A protein surface that mixes charged side chains, small nonpolar ones and exposed backbone poses an awkward chemical problem: a binder must cover the nonpolar patches while finding partners for the polar groups it strips of water. The site studied here, on the chemotaxis protein CheX from Tranquillimonas rosea, was such a surface, assembled from helices, strands and loops. The binder was an antibody Fv, numbered here sequentially along each chain. Structures and effects on binding were all computed, and none was measured.

Target sequence: MPDALLLSDRLDHAATAALHADLLARRGTALEVDGRKVTFLGTLAAQLLVSAKKTWAQDGLAFHITPSEDMAAQVDGLGLGEELLDGEAPR

Starting Fv: VH: EVQLVESGGGVVQPGGSLRLSCAASGFDIFEFGMSWIRQAPGKGLEWVSGILAFDDLTYYRDSVKGRFTISRDNSRKTLYLQMNSLRAEDTAVYYCARRVYDLSTGSLKDYWGQGTTVTVSS VL: DIVMTQTPLSLPVTPGEPASISCRSNQDITPKFRFNALEWYLQKPGQSPRLLIYKISNRASGVPDRFSGSGAGTDFTLRISRVEAEDVGVYYCMQSLSVPITFGQGTKVDIK

Folding the sequences together gives this model.
């Protein structure tokens, strides 16, 4: 089965290009994104994840992010909780 | 209202060709992944081909790869399935379908046409 | 390819009684996170398929609560708690984890 896409602990500007390539390589399959190690979520990476989630939804394929507590707080601080995390309870 | 209406089916000899059309209304066809699914007489559902949103990335079941081509014309709001080198086993009702996850609720929305019949017989 | 296998293929039922349909995959299609790409469809005679259940257990809009789905890993079940006459038709499970998308063979539910 396709493995989860593991996010690096710091999703800064430099990490975003690699994330973009990883997402493109996985189009055509439903995707789980493992963000449990994320301590920093840069704005560009957040925008990329929003774009990817919209793309997968339009493809009709599931897209799910499991955040760390830090990542969830940073997503909330950007006002993107409903868009990225589906309002799901923390694990 | 989202509607999908298939057309272009008919009777054709083995080795022949047909082009199926799926007229879409109520949405921008470029923005959604779409599929063709078929059902042989008295048989189950079988996914045939798909095209992804915002892209020309296409996928096919192995038995039609190289013979069938999925495409879309965004200005005509129409999805196509070009079927070449038709075989008896391609005889089926062909449906077009669109599915999408609603981002706000996570719910799946699914839309199917009524189908168009393709008969491949000598 | 992910193969979906349904049992039984034919299910005669008496109205008011429960019914269950099994669907098994040859691969785990519920990865350990919240990723559940298993759907159930009903095709009534002469009609296009209709989505009943998505993400294993979520009812689609307008689907009565007598329909429920469950399962994990490779083993999934559709249950009808009290079968009604309008429930006759062919039921399909479908995985949407990866292309090619694949269906089970179908289970024909019919009134005895």
């Amino acid at each position: 089965m396709p493995d989860a896409l593991l996010l690096s602990d710091r999703l800064d500007h430099a990490a975003t290009a690699a994330l973009h390539a990883d997402l493109l390589a996985r189009r055509g399959t439903a995707l789980e994104v493992d963000g449990r190690k994320v301590t920093f979520l840069g704005t560009l990476a957040a925008q990329l994840l929003v774009s990817a989630k919209k793309t997968w939804a339009q493809d009709g394929l599931a897209f799910h992010i499991t955040p760390s507590e830090d990542m969830a707080a940073q997503v909330d601080g950007l006002g993107l909780g409903e868009e990225l995390l589906d309002g799901e309870a923390p694990r | 209202e989202v509607q999908l209406v298939e057309s272009g089916g008919g009777v054709v000899q083995p080795g022949g060709s047909l082009r199926l059309s799926c007229a879409a209304s109520g949405f921008d066809i470029f923005e959604f992944g779409m599929s063709w699914i078929r059902q042989a007489p008295g048989k189950g559902l079988e996914w045939v081909s798909g095209i992804l949103a915002f892209d020309d990335l296409t996928y096919y079941r192995d038995s039609v790869k190289g013979r069938f081509t999925i495409s879309r014309d965004n200005s005509r709001k129409t999805l196509y399935l070009q079927m070449n080198s038709l075989r008896a086993e391609d005889t089926a009702v062909y449906y077009c379908a669109r599915r999408v996850y609603d981002l706000s609720t996570g719910s799946l929305k699914d839309y199917w046409g009524q189908g168009t019949t393709v008969t491949v017989s000598s | 390819d992910i193969v979906m296998t349904q049992t039984p293929l034919s299910l005669p039922v008496t109205p008011g009684e429960p019914a269950s349909i099994s669907c098994r995959s040859n691969q785990d299609i519920t990865p350990k996170f919240r990723f559940n790409a298993l759907e159930w469809y009903l095709q009534k005679p002469g009609q296009s398929p209709r989505l009943l259940i998505y993400k294993i257990s979520n009812r689609a809009s307008g689907v009565p609560d007598r329909f429920s789905g469950s399962g994990a890993g490779t083993d999934f079940t559709l249950r009808i708690s009290r079968v009604e006459a309008e429930d006759v038709g062919v039921y399909y499970c479908m995985q949407s984890l990866s292309v090619p998308i694949t269906f089970g063979q179908g289970t024909k539910v019919d009134i005895k």

In the starting model, the heavy chain loops lay against target R27 and the stretch from K53 to A62, while the light chain loops covered the target's N-terminus, G28 to E32, and the strand around H64. Each variant was built on, and compared with, the best design up to that point, called the baseline.

The first variant, light F35L, replaced a CDR-L1 ring that rested on target A30, E32 and A62. Computed binding went up, and the mutation entered the baseline. Leucine kept those contacts and also reached target L31, suggesting that a branched aliphatic side chain fitted this patch more closely than a flat ring.

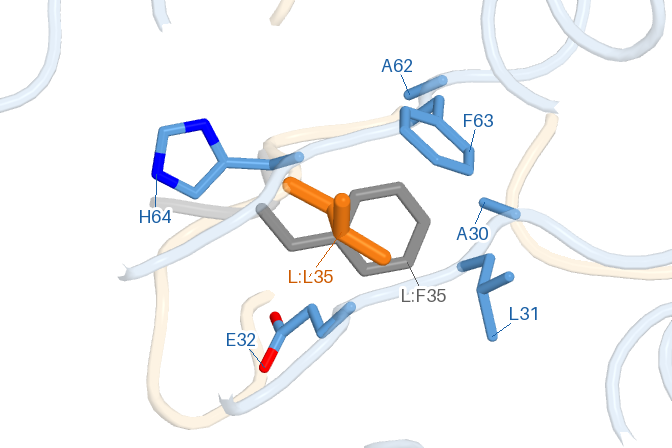
Light F35L beside target A30, L31, E32 and A62, with the old side chain gray, the new one orange and target residues blue. Here and below, any dashes link polar atoms that lie close in one sampled model; the text goes by what most predictions agree on, which may be fewer bonds.

Heavy E31Q/L103F altered a glutamate whose backbone hydrogen-bonded to target Q58 and a leucine lying against target K53, K54 and A57. This variant was expected to be a much weaker binder, and it could not be placed reliably on the target. Either the lost charge or the bulkier ring might have been responsible.

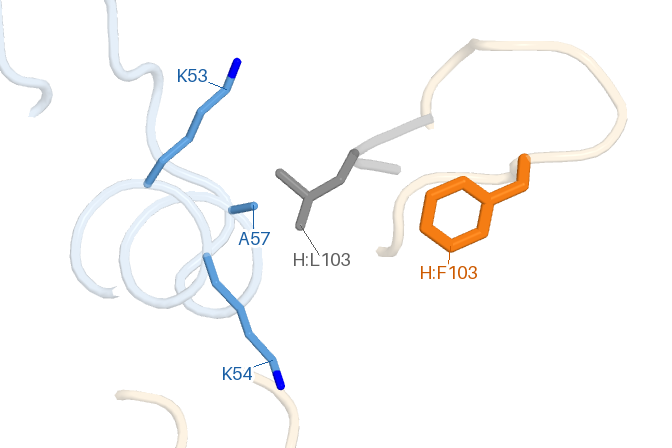
Heavy L103F, laid onto the baseline pose, near target K53, K54 and A57.

Heavy Y101F removed the hydroxyl from a CDR-H3 tyrosine that made a backbone-to-backbone hydrogen bond with target A57 and leaned on A57, G60 and L61. Computed binding fell sharply, leaving no dependable model of the complex. The contacts did not explain this, since phenylalanine could in principle have made them all.

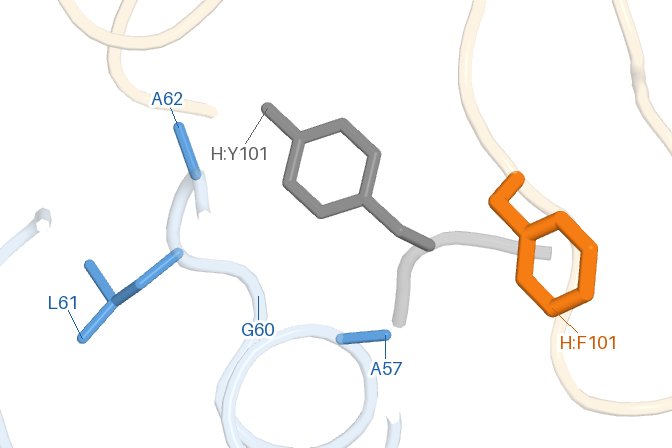
Heavy Y101F with target A57, G60, L61 and A62.

Heavy Y59E was then combined with light L35Y. The tyrosine had hydrogen-bonded to the backbone of target R27, and the leucine had covered target A30, L31, E32 and A62. A far weaker binder was predicted, with no well-defined orientation. Glutamate probably could not replace the tyrosine's hydrogen bond, and a ring may have suited light 35 poorly, but the effects were not separable.

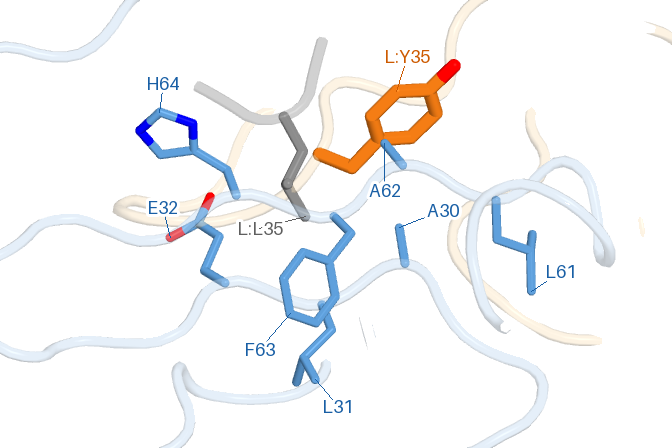
Light L35Y, superimposed on the baseline pose, near target A30, L31, E32 and A62.

Heavy F32L/G33N changed two CDR-H1 residues at target Q58, where the phenylalanine made side-chain contact and the glycine a hydrogen bond between backbones. Computed binding dropped steeply, and the pose became uncertain. A side chain at heavy 33 could have obstructed the close backbone approach, although the loss of the ring may also have mattered.

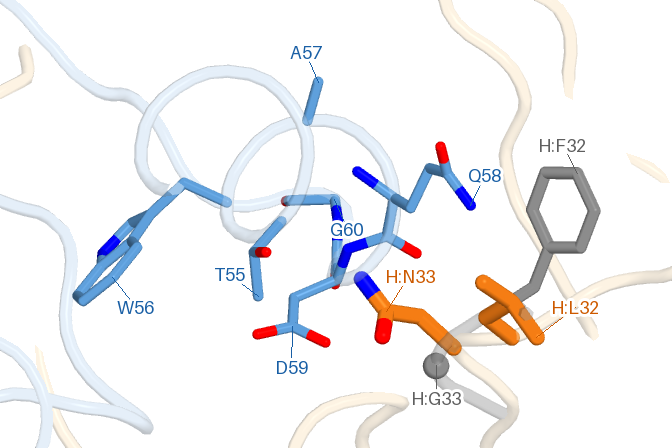
Heavy F32L/G33N, overlaid on the baseline pose, beside target A57, Q58 and D59.

In light I29M/R34G, the original residues only grazed the target, isoleucine at M1 and arginine at E32. Computed binding was essentially unchanged, and the baseline was kept. Methionine found no lasting contact, glycine stayed marginally near target E32, and heavy Y59 gained contact with target G28. Neither original side chain appeared to have contributed much.

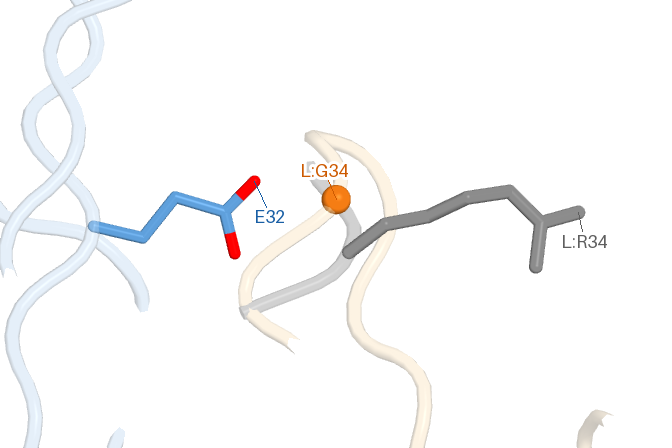
Light R34G next to target E32.

Light F33K put a positive charge in place of a ring lying on target A4, E32 and T66. The variant was expected to bind much more weakly. Lysine made no persistent contact and the Fv shifted, separating heavy A53 from target Q58 and light L97 from target M1. The ring had probably helped to seat the antibody in a way that a flexible, charged chain could not, even with a glutamate nearby.

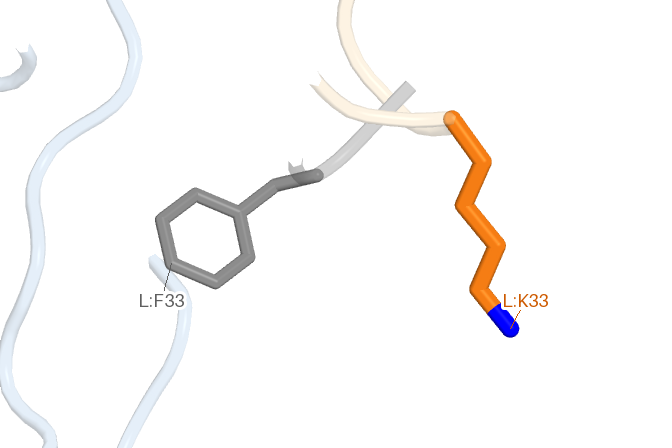
Light F33K, with the earlier binder laid onto the new pose and no target residue close enough to be drawn.

Heavy A53S was paired with light K32F. The alanine had touched target Q58 and hydrogen-bonded through its backbone to target R27 and D59, whereas the lysine had merely brushed target E32. Computed binding rose, and both mutations were carried forward. Serine preserved the backbone bonds and added side-chain hydrogen bonds to the same residues, while phenylalanine settled on target D3, A4 and E32. Either the small hydroxyl between charged groups or the added packing could have supplied the gain.

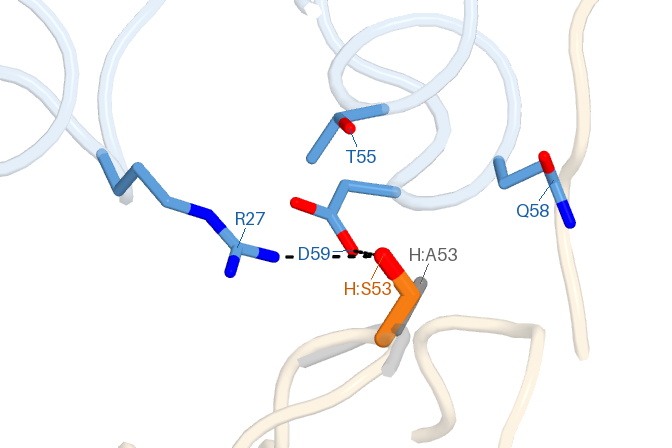
Heavy A53S among target R27, T55, Q58 and D59.

Light F32K/N36L returned lysine to the position now covering target D3, A4 and E32, and replaced an asparagine that had no regular target contact. The prediction was for a weaker binder. Neither new residue engaged the target, although neighbouring light F33 took up contacts with target A4, E32 and R36. This was consistent with a useful ring at light 32, but N36L prevented a clean test.

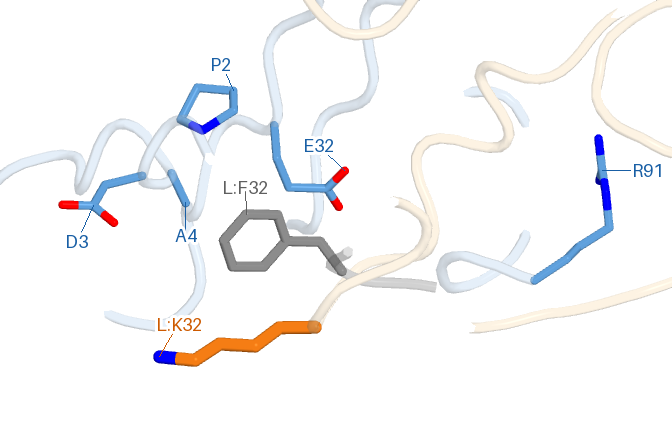
Light F32K near target P2, D3, A4 and E32.

Light D28N/S96Y involved an aspartate at the fringe of target M1 and a serine just within reach of target A30 and L61. Computed binding went down. Asparagine remained peripheral and tyrosine pressed on target L61 and A62, but heavy V100 lost contact with target Q58. The larger residue may have gained its contacts at the expense of CDR-H3, though the lost charge could also have contributed.

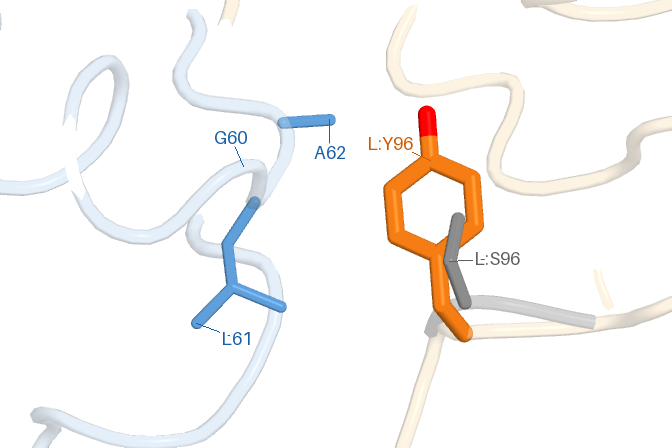
Light S96Y with target G60, L61 and A62.

Heavy F32Y/L57I made conservative substitutions in residues resting on target Q58 and R27, respectively. Computed binding stayed level, and neither was adopted. Tyrosine still lay on Q58, isoleucine drew back from R27, and the light L97 backbone gained a hydrogen bond to target T29. Heavy 32 thus seemed to have room for a hydroxyl.

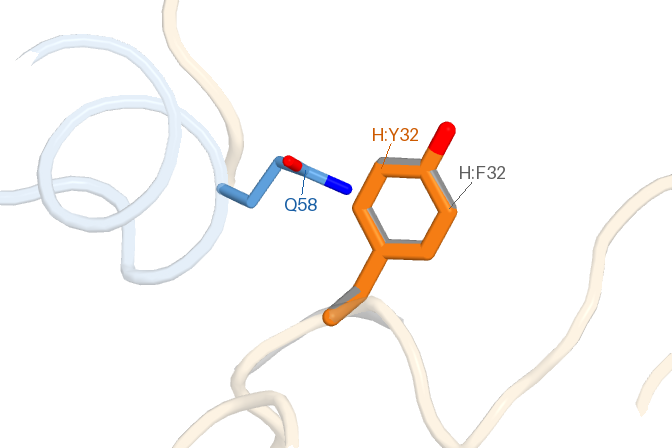
Heavy F32Y beside target Q58.

Light L97Y enlarged a CDR-L3 residue that contacted target P2 and shared a backbone hydrogen bond with target A30. The variant was expected to bind about as well as the baseline and was set aside. Tyrosine kept that bond, packed against A30 and hydrogen-bonded to the P2 backbone. Light R34 also gained polar contacts with target E32, H64 and T66, while light P31 left target M1. The new polar bonds perhaps only replaced bonds to water.

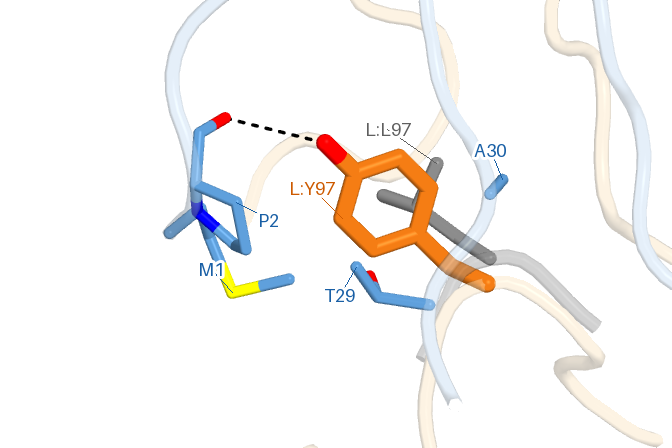
Light L97Y with target M1, P2, T29 and A30.

Light R34P removed an arginine that, in this baseline, lay against target H64 and E88 and formed a salt bridge with the latter. Computed binding hardly moved, so arginine stayed. Proline retained only the H64 contact. Together with the earlier glycine variant, this suggested that the arginine's changeable charge pairings added little.

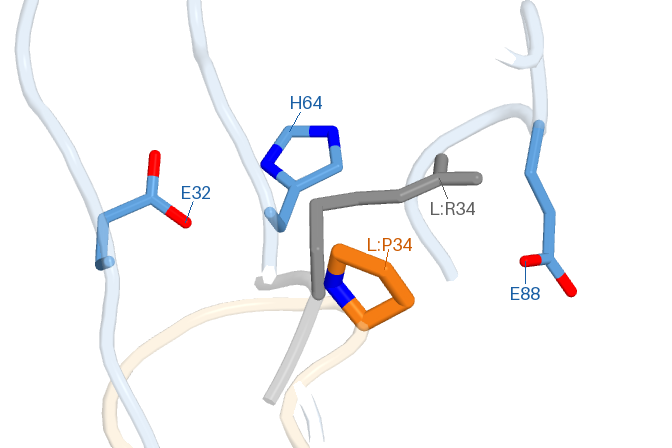
Light R34P near target E32, H64 and E88.

Heavy L103G deleted the side chain that covered target K53, K54 and A57. No appreciable change in binding was predicted, and the baseline stood. Glycine had no stable contact with the target, so the leucine's packing appeared dispensable. The earlier loss with E31Q/L103F therefore more likely reflected added bulk or the mutation at heavy 31.

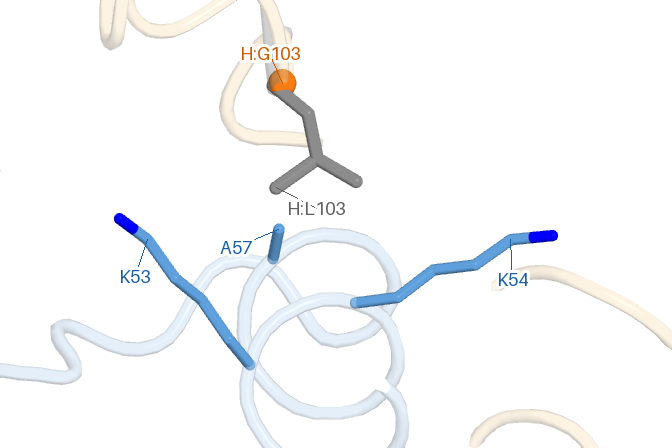
Heavy L103G alongside target K53, K54 and A57.

Heavy F32L was next joined by light S98D, replacing the ring on target Q58 and a serine against target T29. This combination was expected to be a far weaker binder. Leucine still reached Q58, but aspartate lost T29, and heavy V100 came away from Q58. A carboxylate may have been costly to desolvate there. However, both variants containing heavy F32L had fared badly, so the missing ring was also a plausible cause.

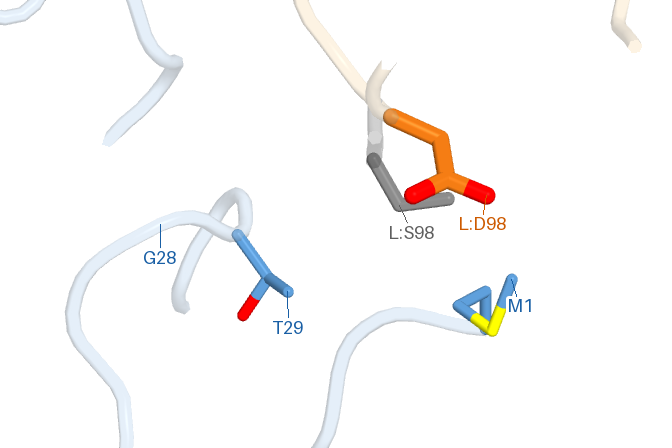
Light S98D near target M1, G28 and T29.

Heavy Y101I was combined with light L35Y, changing the tyrosine on target A57, G60 and L61 and the leucine on target A30, L31, E32 and A62. Computed binding declined. Isoleucine preserved the packing and the backbone bond to A57, so the pose did not strictly require a hydroxyl at heavy 101. The new light Y35 touched only A62, while heavy R99 stopped packing on target G60 and light F32 left target A4. A poorly fitting ring at light 35 agreed with the earlier results, although it was not isolated here.

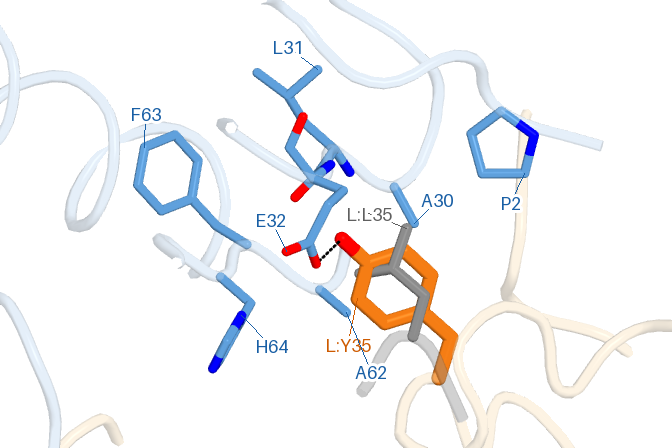
Light L35Y with target A30, L31, E32 and A62.

Heavy V100S and light I101Y replaced a valine touching target Q58 and an isoleucine with no consistent target contact. The variant was expected to be a stronger binder and became the baseline. Serine stayed against Q58, while tyrosine reached target L61 and hydrogen-bonded to the backbone of target D59. Light P31 also met target P2, and light R34 formed a salt bridge with target E32. The tyrosine's combination of packing and hydrogen bonding offered the readiest explanation, but the serine may have shared in the gain.

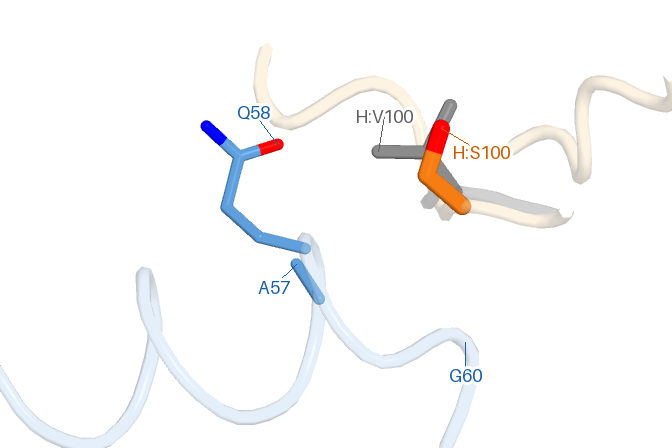
Heavy V100S beside target A57, Q58 and G60.

Light D28L exchanged an aspartate that by now lay against target M1. Computed binding remained about the same, and the mutation was not retained. Leucine made the same contact, while the salt bridge from light R34 to target E32 and the bond from light Y101 to target D59 disappeared. The position seemed indifferent to charge, and the result cautioned against crediting either lost bond too heavily.

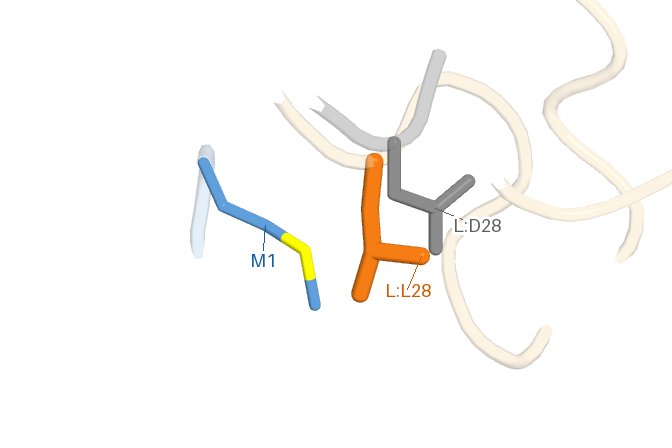
Light D28L next to target M1.

The best design overall carried heavy A53S/V100S and light K32F/F35L/I101Y. Its interface was modelled with confidence, and it was expected to be a much stronger binder than the starting Fv.

Final Fv: VH: EVQLVESGGGVVQPGGSLRLSCAASGFDIFEFGMSWIRQAPGKGLEWVSGILSFDDLTYYRDSVKGRFTISRDNSRKTLYLQMNSLRAEDTAVYYCARRSYDLSTGSLKDYWGQGTTVTVSS VL: DIVMTQTPLSLPVTPGEPASISCRSNQDITPFFRLNALEWYLQKPGQSPRLLIYKISNRASGVPDRFSGSGAGTDFTLRISRVEAEDVGVYYCMQSLSVPYTFGQGTKVDIK

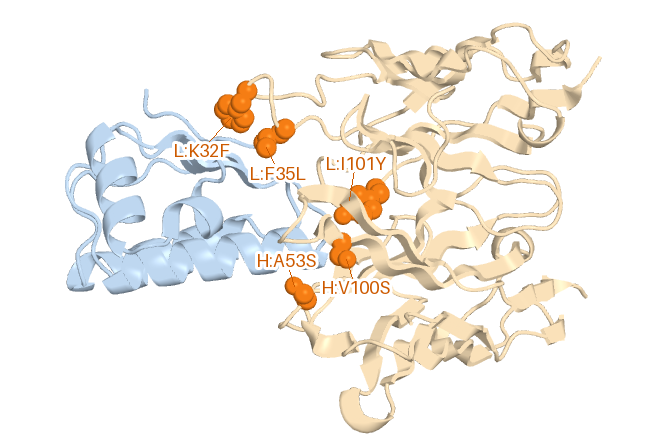
The final complex, with the target pale blue, the binder pale orange and the side chains that differ from the start as orange spheres.

Taken together, the predictions favored an interface built on backbone hydrogen bonds, with heavy G33, S53 and Y101 meeting the target's A57 to D59 segment and light L97 and V99 meeting target A30 and G28. Around these they favored a small hydroxyl at heavy 53, an aromatic ring followed by glycine at heavy 32 and 33, serine at heavy 100, and tyrosine at heavy 59, heavy 101 and light 101. Over the target's N-terminus and the region around E32, they favored phenylalanine at light 32 and 33 and leucine at light 35. Only the preferences at heavy 101, light 33 and light 35 rested on single mutations; the others came from pairs.

The predictions disfavored lysine in place of the CDR-L1 rings, an aromatic residue at light 35, and phenylalanine at heavy 101. Less certainly, they argued against acidic residues at heavy 59 and light 98 and added bulk at light 96 and heavy 103. Light 28, 34 and 97 tolerated quite different side chains, and heavy 103 could lose its own. Despite the many charges on this target, computed binding appeared to depend more on close fit and well-placed neutral side chains than on the light chain's salt bridges.